The target is a gamma-glutamylcyclotransferase from Bacillota, or possibly one domain of it: MRYYFAYGSNMNLEQMARRCPDAEAVGRCVLKDYRLAFRGNRTGWGVASILPEPGKEVQGLLWKITPKCEKSLDFYEGYPNLYGKKEVTVRTKTGEQANVAVYQLH

The starting design is a 93-residue minibinder: QNKKNYVNVPAIDPKTKKTITVKMPKKAEGKVQQTLILKQYKALFEADDDKIKPRAYLDDKGNVLVKVEFIKDGKKKAVSAVLDAKTGKILKQ

This is the structural model for those sequences.
């Protein structure tokens, strides 16, 4: 099990249940010093990402995921080619959670 | 017609409550997705909890209604937008 921060389509609980049946929603959380951004790609899709920006924050959902869920998310996100993956610390209502996976466009 | 630039998007027919498929250009689908994500963000920030309900509907004019339902202060609330299915432009919010 590991933690995963969703700031885009995987904030949809029903969609996440289909993509990652074993995932458990922990709750709302905040990633500080980032902002939400949208980028186009060659296919014309608008895709969500995050960019470092002191003083800003991104709201989202914290998930507990299995290794199987992470493989599914890696495929959906096009990791490592489309999205990169890094670890961040997020703030929940009960405190900070470190070592949280997040996908970010290259 | 360039078929590679179109995608099938699930949406709810509000009259039947059944999911149907809307074929739209990839650029339009991308703008619908962006708009839905921004509405999800707004709903999540305002809601009492994390139980937001995002939906996409096809209206009777062939436009897409994105809607995110949530609870705020114990009351049912929603944020929404209507988008042109051909262009993805916001027509109403």
């Amino acid at each position: 099990m590991r933690y995963y921060f969703a700031y885009g389509s995987n904030m949809n609980l029903e969609q996440m249940a289909r993509r990652c049946p074993d995932a458990e929603a922990v709750g709302r959380c905040v990633l500080k010093d980032y902002r939400l951004a949208f980028r186009g790609n060659r296919t014309g899709w608008g895709v969500a990402s995050i960019l470092p920006e002191p003083g800003k924050e991104v709201q989202g959902l914290l998930w507990k995921i299995t290794p199987k869920c992470e493989k599914s998310l890696d495929f959906y996100e096009g990791y490592p080619n489309l999205y990169g993956k890094k670890e961040v610390t997020v703030r929940t209502k009960t405190g900070e959670q470190a070592n949280v996976a997040v996908y970010q466009l290259h | 017609q360039n078929k590679k630039n179109y995608v099938n998007v699930p949406a709810i027919d509000p009259k039947t409550k059944k999911t149907i498929t809307v074929k739209m250009p990839k650029k339009a689908e991308g703008k619908v997705q962006q708009t839905l994500i921004l509405k999800q963000y707004k709903a999540l920030f305002e809601a009492d909890d994390d139980k937001i309900k995002p939906r996409a509907y096809l209206d009777d004019k062939g436009n897409v209604l994105v809607k995110v339902e949530f609870i705020k202060d114990g009351k049912k609330k929603a944020v929404s937008a209507v988008l042109d299915a051909k262009t993805g432009k916001i027509l109403k919010q």

The binder's first helix lies across the target's Phe38, Gly8, Gln59 and Arg28, and the following loop and third strand reach toward the target's Asn12 and Glu14. All structures and outcomes here are computed predictions, not measurements. Every change is to the binder, and the residues it contacts are the target's.

Q: The binder's helix residue Tyr41 rests against Val58 and Gln59 and hydrogen-bonds to the backbones of Glu57 and Gln59. Would Tyr41→Gln bind better or worse than the start?

A: Better, by prediction, so it becomes the best design so far. Gln41 bonds to the backbones of Tyr7 and Gln59 and sits against Met11, Leu36 and Gln59. Its slimmer amide, both donor and acceptor, probably suits bridging these stretches of backbone.

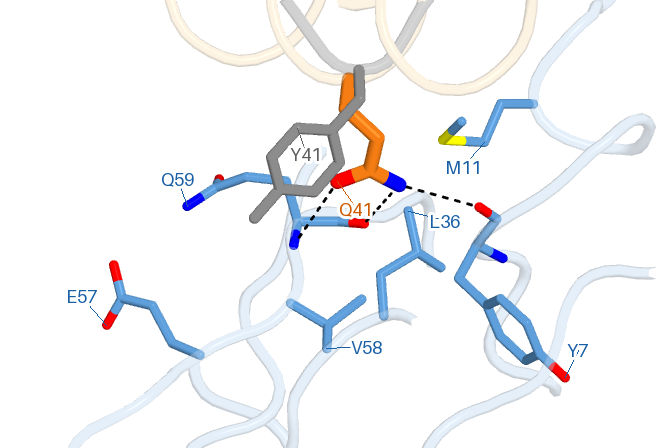
Tyr41→Gln, old side chain gray and new orange, with target residues including Tyr7, Met11 and Gln59 in blue. Dashes in these pictures mark polar contacts in a single prediction; only those that persist from model to model count as bonds in the text.

Q: Ile52, in the binder's loop, only grazes Met11. Is Ile52→Val likely to harm binding?

A: No, it is predicted to be neutral, and Ile52 stays. Valine makes no lasting contact, but there was apparently little to lose.

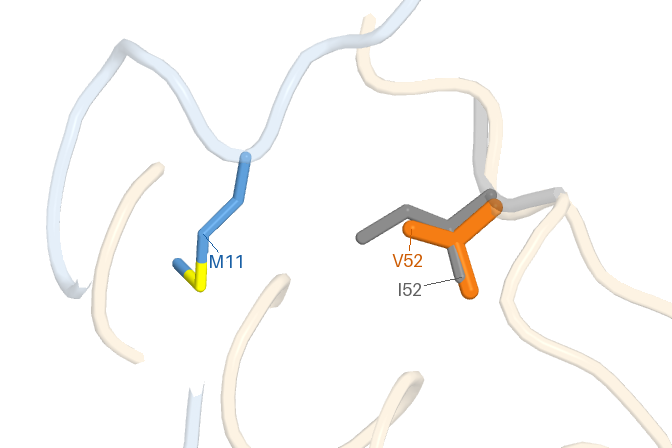
Ile52→Val beside the target's Met11.

Q: Helix residue Ile37 lies against Gly8 and Phe38, while the backbone of loop residue Ala47 bonds to Arg28. Keep, cut or indifferent on Ile37→Thr + Ala47→Asp?

A: Cut; predicted binding is far worse. No reliable bound arrangement emerges. Threonine may be too small and polar beside Phe38, though the aspartate could also be responsible.

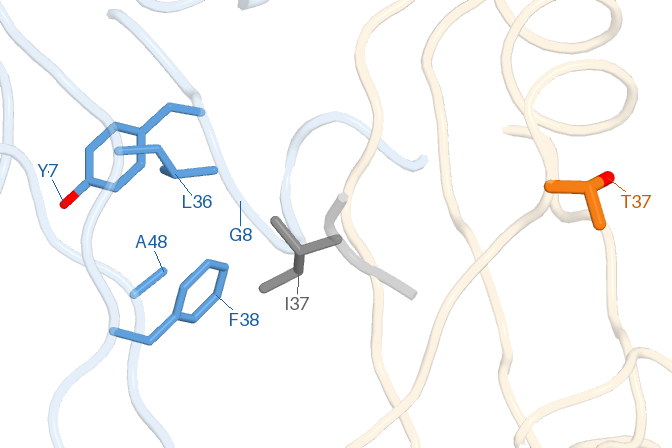
Ile37→Thr overlaid on the earlier pose, near the target's Gly8 and Phe38.

Q: Helix residue Lys26 brushes Thr43 and Gly44. Would Lys26→Gln bind better or worse than the best design so far?

A: Neither; the prediction is about the same, so Lys26 stays. Glutamine just skims Gly44 and Trp45, suggesting that charge matters little at this edge.

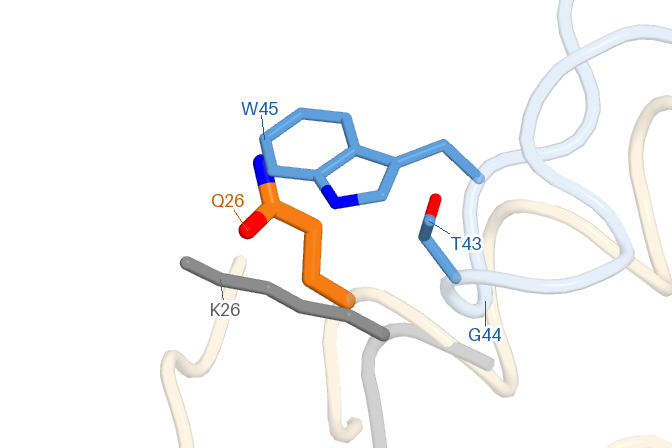
Lys26→Gln with the target's Thr43, Gly44 and Trp45.

Q: Helix residues Ile37 and Leu38 both press on Phe38, and Ile37 also meets Gly8. Is Ile37→Arg + Leu38→Ile likely to be harmful?

A: Yes, it is predicted to be far worse. The binder can no longer be placed with confidence. Burying a long, charged arginine is a plausible cause, but the altered branching at 38 is not tested alone.

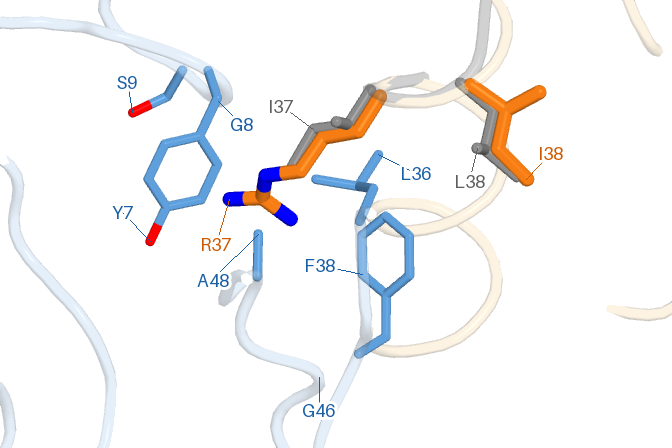
Ile37→Arg + Leu38→Ile overlaid on the earlier pose, near the target's Gly8, Leu36 and Phe38.

Q: Pro54, in the third strand, touches Asn12; Asn63, in the fourth, has no regular partner. What is the call on Pro54→Leu + Asn63→Lys?

A: Cut; modelled binding worsens greatly. With no dependable complex to inspect, one can only suspect that leucine is too bulky beside Asn12.

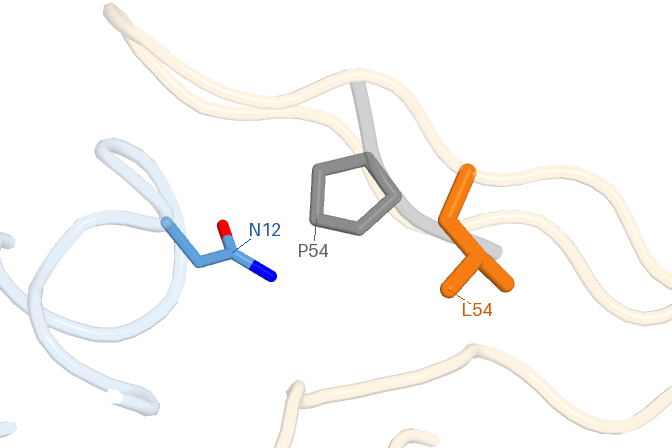
Pro54→Leu overlaid on the earlier pose, beside the target's Asn12.

Q: Helix residue Phe45 leans on Gln59, and Pro54 on Asn12. Would Phe45→Met + Pro54→Ala bind better or worse?

A: Better in the prediction, and both changes carry forward. Met45 still meets Gln59, and Ala54's backbone now hydrogen-bonds to Asn12. The binder's Leu44 gains contact with Met11, while its Gln40 loses a bond to Gly8. Replacing proline frees a backbone NH, which may help, though methionine could share the credit.

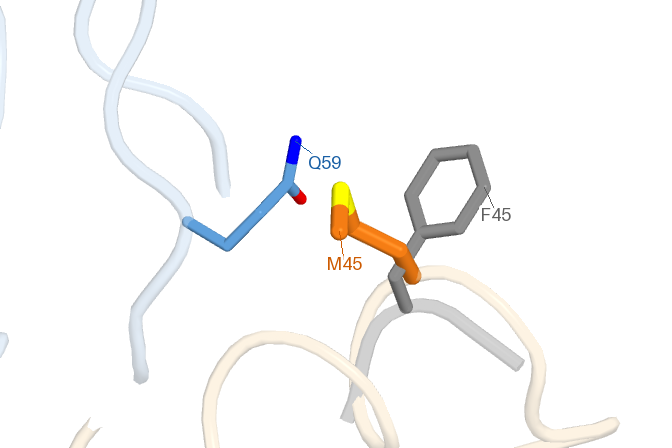
Phe45→Met beside the target's Gln59.

Q: Helix residue Leu44 nestles against Met11 and Gly60, its backbone bonded to Arg28. Is Leu44→Lys likely to hurt?

A: Yes, expected binding falls sharply. No convincing placement remains. Lysine probably sacrifices nonpolar packing while bringing positive charge near Arg28.

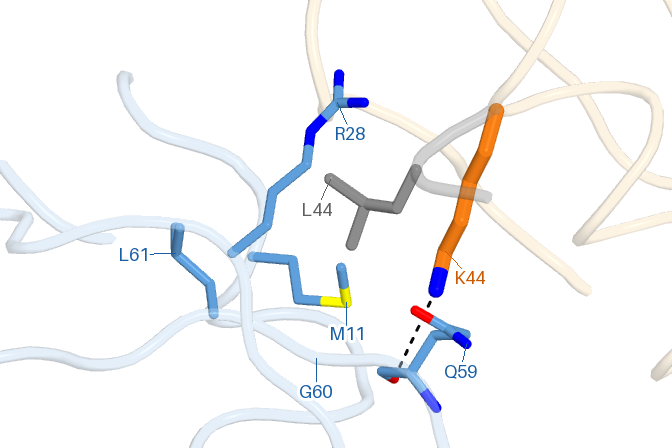
Leu44→Lys among the target's Met11, Arg28, Gly60 and Leu61.

Q: Loop residue Asp50 lightly touches Leu13, Gly27, Arg28 and Leu61; strand residue Lys53 has no lasting contact. Keep, cut or indifferent on Asp50→Ser + Lys53→Tyr?

A: Keep; predicted binding improves, making this the best design so far. Ser50 settles against Gly27 and Arg28, bonding to the latter's backbone, and Tyr53 covers Leu13. The binder's Lys26, Lys51 and Ile52 now pack against Thr43, Leu13 and Met11 respectively, although its Leu44 leaves Met11 and its Asp48 loses a backbone bond to Arg28. A small hydroxyl may let the loop sit closer while the ring shields a greasy side chain.

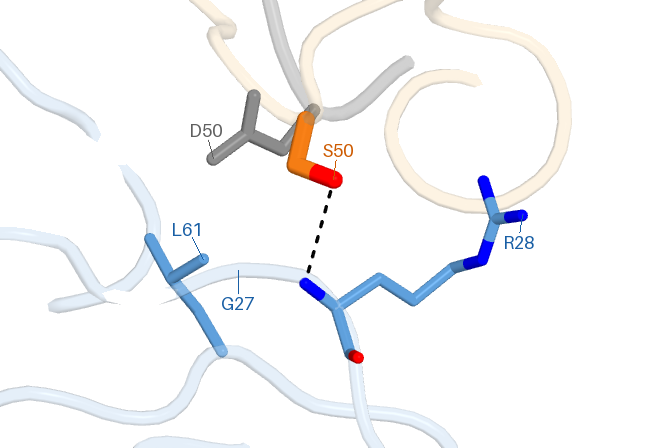
Asp50→Ser with the target's Gly27, Arg28 and Leu61.

Q: Helix residue Gln34 lies on Phe38. Would Gln34→Asp bind better or worse than the best design so far?

A: Far worse, as computed. Asp34 still meets Phe38 and adds a bond to Gly46's backbone, while the binder's Gln40 loses one to Asn12's. These contacts hardly explain so large a drop; stripping water from a carboxylate beside the ring may be costly.

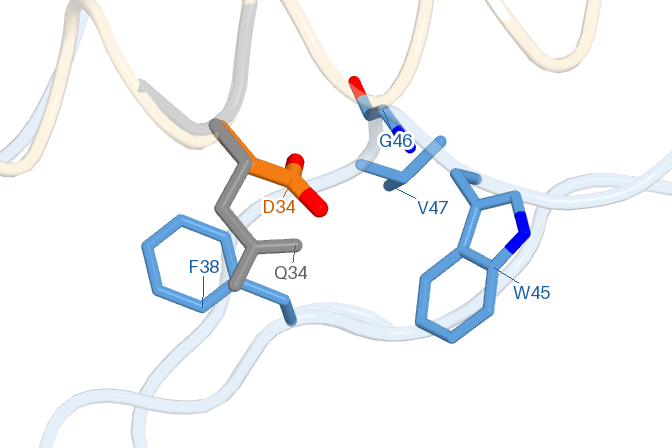
Gln34→Asp near the target's Phe38, Trp45 and Gly46.

Q: Lys26 rests on Thr43, and Ile52 now both packs against Met11 and shares a backbone-to-backbone hydrogen bond with Leu13. Is Lys26→Phe + Ile52→Val likely to be harmful?

A: Yes, predicted binding is worse. Phe26 keeps the Thr43 contact, but Val52 loses both interactions and only grazes Leu13. The once-neutral valine may matter now that the loop is engaged, though phenylalanine could contribute.

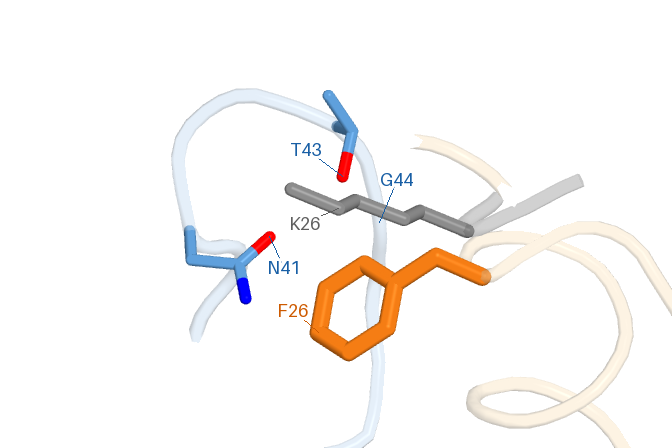
Lys26→Phe with the target's Asn41, Thr43 and Gly44.

Q: Met45 sits against Gln59, and Tyr53 against Leu13. What is the call on Met45→Lys + Tyr53→Lys?

A: Cut; modelled binding worsens. Lys45 still reaches Gln59, but Lys53 lets go of Leu13. Among other shifts, the binder's Ser50 loses its bond to Arg28 while its Asp48 regains one. Uncovering Leu13 is a likely cost, inseparable here from the new charge at 45.

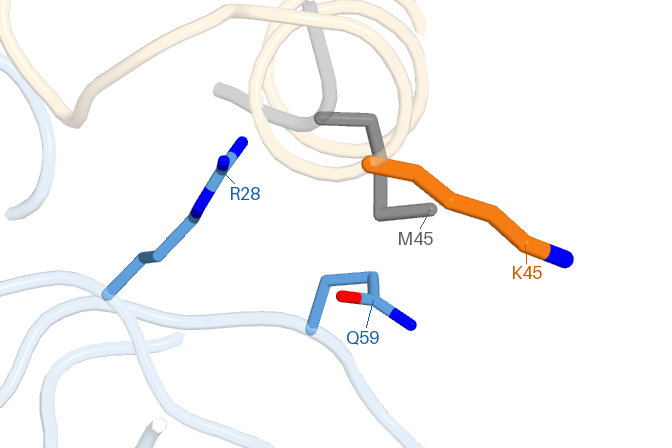
Met45→Lys with the target's Arg28 and Gln59.

Q: Loop residue Lys51 lies along Leu13, while Ile52 touches Met11 and bonds to Leu13's backbone. Would Lys51→Val + Ile52→Phe bind better or worse?

A: Far worse, by prediction. Both side chains keep their partners, but the backbone bond disappears. The binder's Tyr53 shifts from Leu13 to Glu14, and its Ala54 stops packing against Asn12. The new shapes seem to push this segment out of alignment.

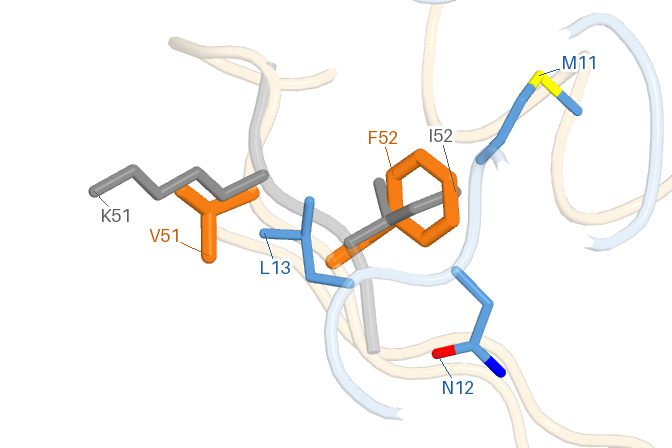
Lys51→Val + Ile52→Phe with the target's Met11, Asn12 and Leu13.

Q: Tyr53 covers Leu13, and Ala54 both touches and bonds to Asn12. Is Tyr53→His + Ala54→Val likely to hurt?

A: Yes, the predicted loss is large. Val54 touches Asn12 without the bond, and His53 has no steady partner. The binder's Ser50 and Ile52 also lose their hydrogen bonds, though its Lys27 and Asp48 gain contacts. Like leucine earlier, valine may crowd position 54, and histidine may cover Leu13 poorly.

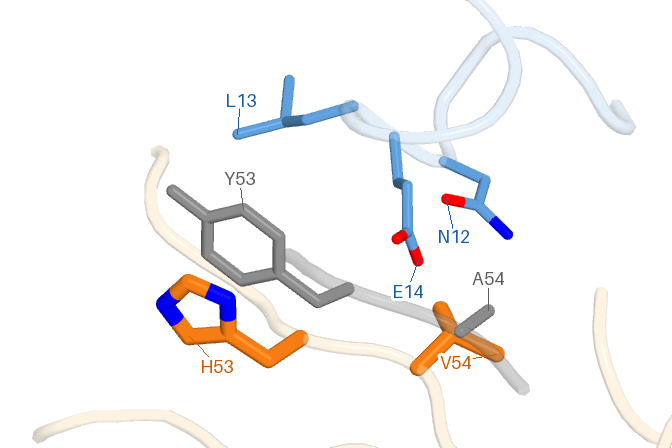
Tyr53→His + Ala54→Val with the target's Asn12, Leu13 and Glu14.

Q: Ile37 meets Gly8 and Phe38, while Gln41 bridges the Tyr7 and Gln59 backbones beside Met11 and Leu36. Keep, cut or indifferent on Ile37→Ser + Gln41→Ser?

A: Cut; expected binding is far worse. The bound position becomes uncertain. Serine is probably too short to replace either the packing or the bridge.

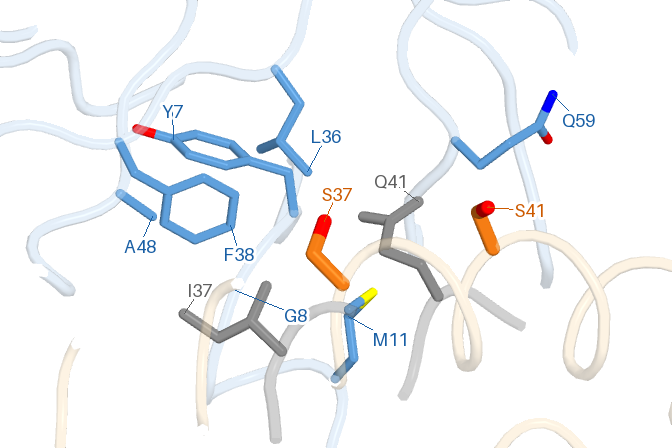
Ile37→Ser + Gln41→Ser overlaid on the earlier pose, near the target's Tyr7, Phe38 and Gln59.

Q: Ser50 fits against Gly27 and Arg28 and bonds to Arg28's backbone. Would Ser50→Val bind better or worse?

A: Far worse in the prediction. Val50 touches Gly27 and Leu61 but loses Arg28, and the binder's Tyr53 picks up Glu14. This single change suggests that nonpolar bulk cannot replace serine's hydrogen bond.

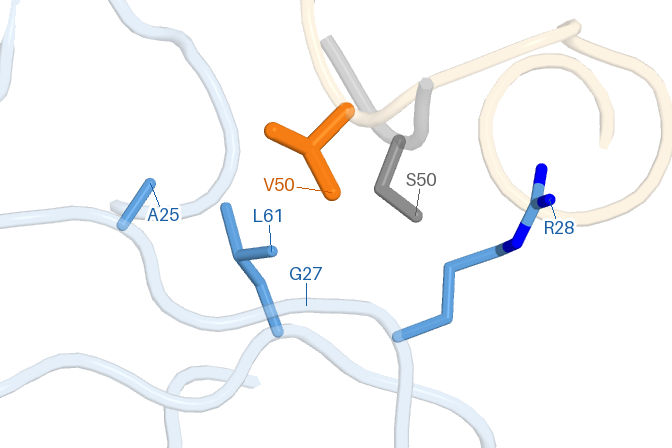
Ser50→Val with the target's Gly27, Arg28 and Leu61.

The best design overall carries Tyr41→Gln + Phe45→Met + Asp50→Ser + Lys53→Tyr + Pro54→Ala and is predicted to bind far better than the start, with a confidently modelled interface: QNKKNYVNVPAIDPKTKKTITVKMPKKAEGKVQQTLILKQQKALMEADDSKIYARAYLDDKGNVLVKVEFIKDGKKKAVSAVLDAKTGKILKQ

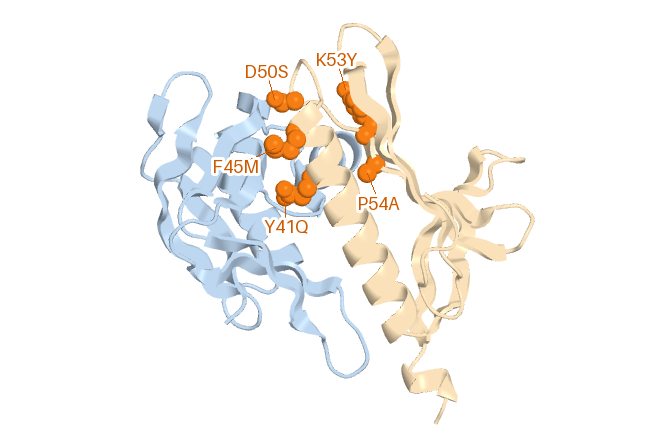
The final complex, target pale blue and binder pale orange, with changed side chains as orange spheres.

Along the binder's helix, the predictions favor nonpolar side chains at 37 and 38 against the target's Phe38, uncharged glutamine at 34, and leucine at 44. Glutamine at 41 bridges the target's backbone, with methionine at 45 alongside Gln59. In the loop and strand, they favor a small hydrogen-bonding residue at 50, lysine, isoleucine and tyrosine at 51 to 53 around the target's Met11 and Leu13, and alanine at 54. The binder's Arg55, never varied, keeps a salt bridge to Glu14.

They disfavor aspartate at 34, lysine at 44 and valine at 50. Paired changes also argue, less directly, against polar or charged residues at 37, bulk at 54, and reshaping 51 to 53 once that segment lies against the target.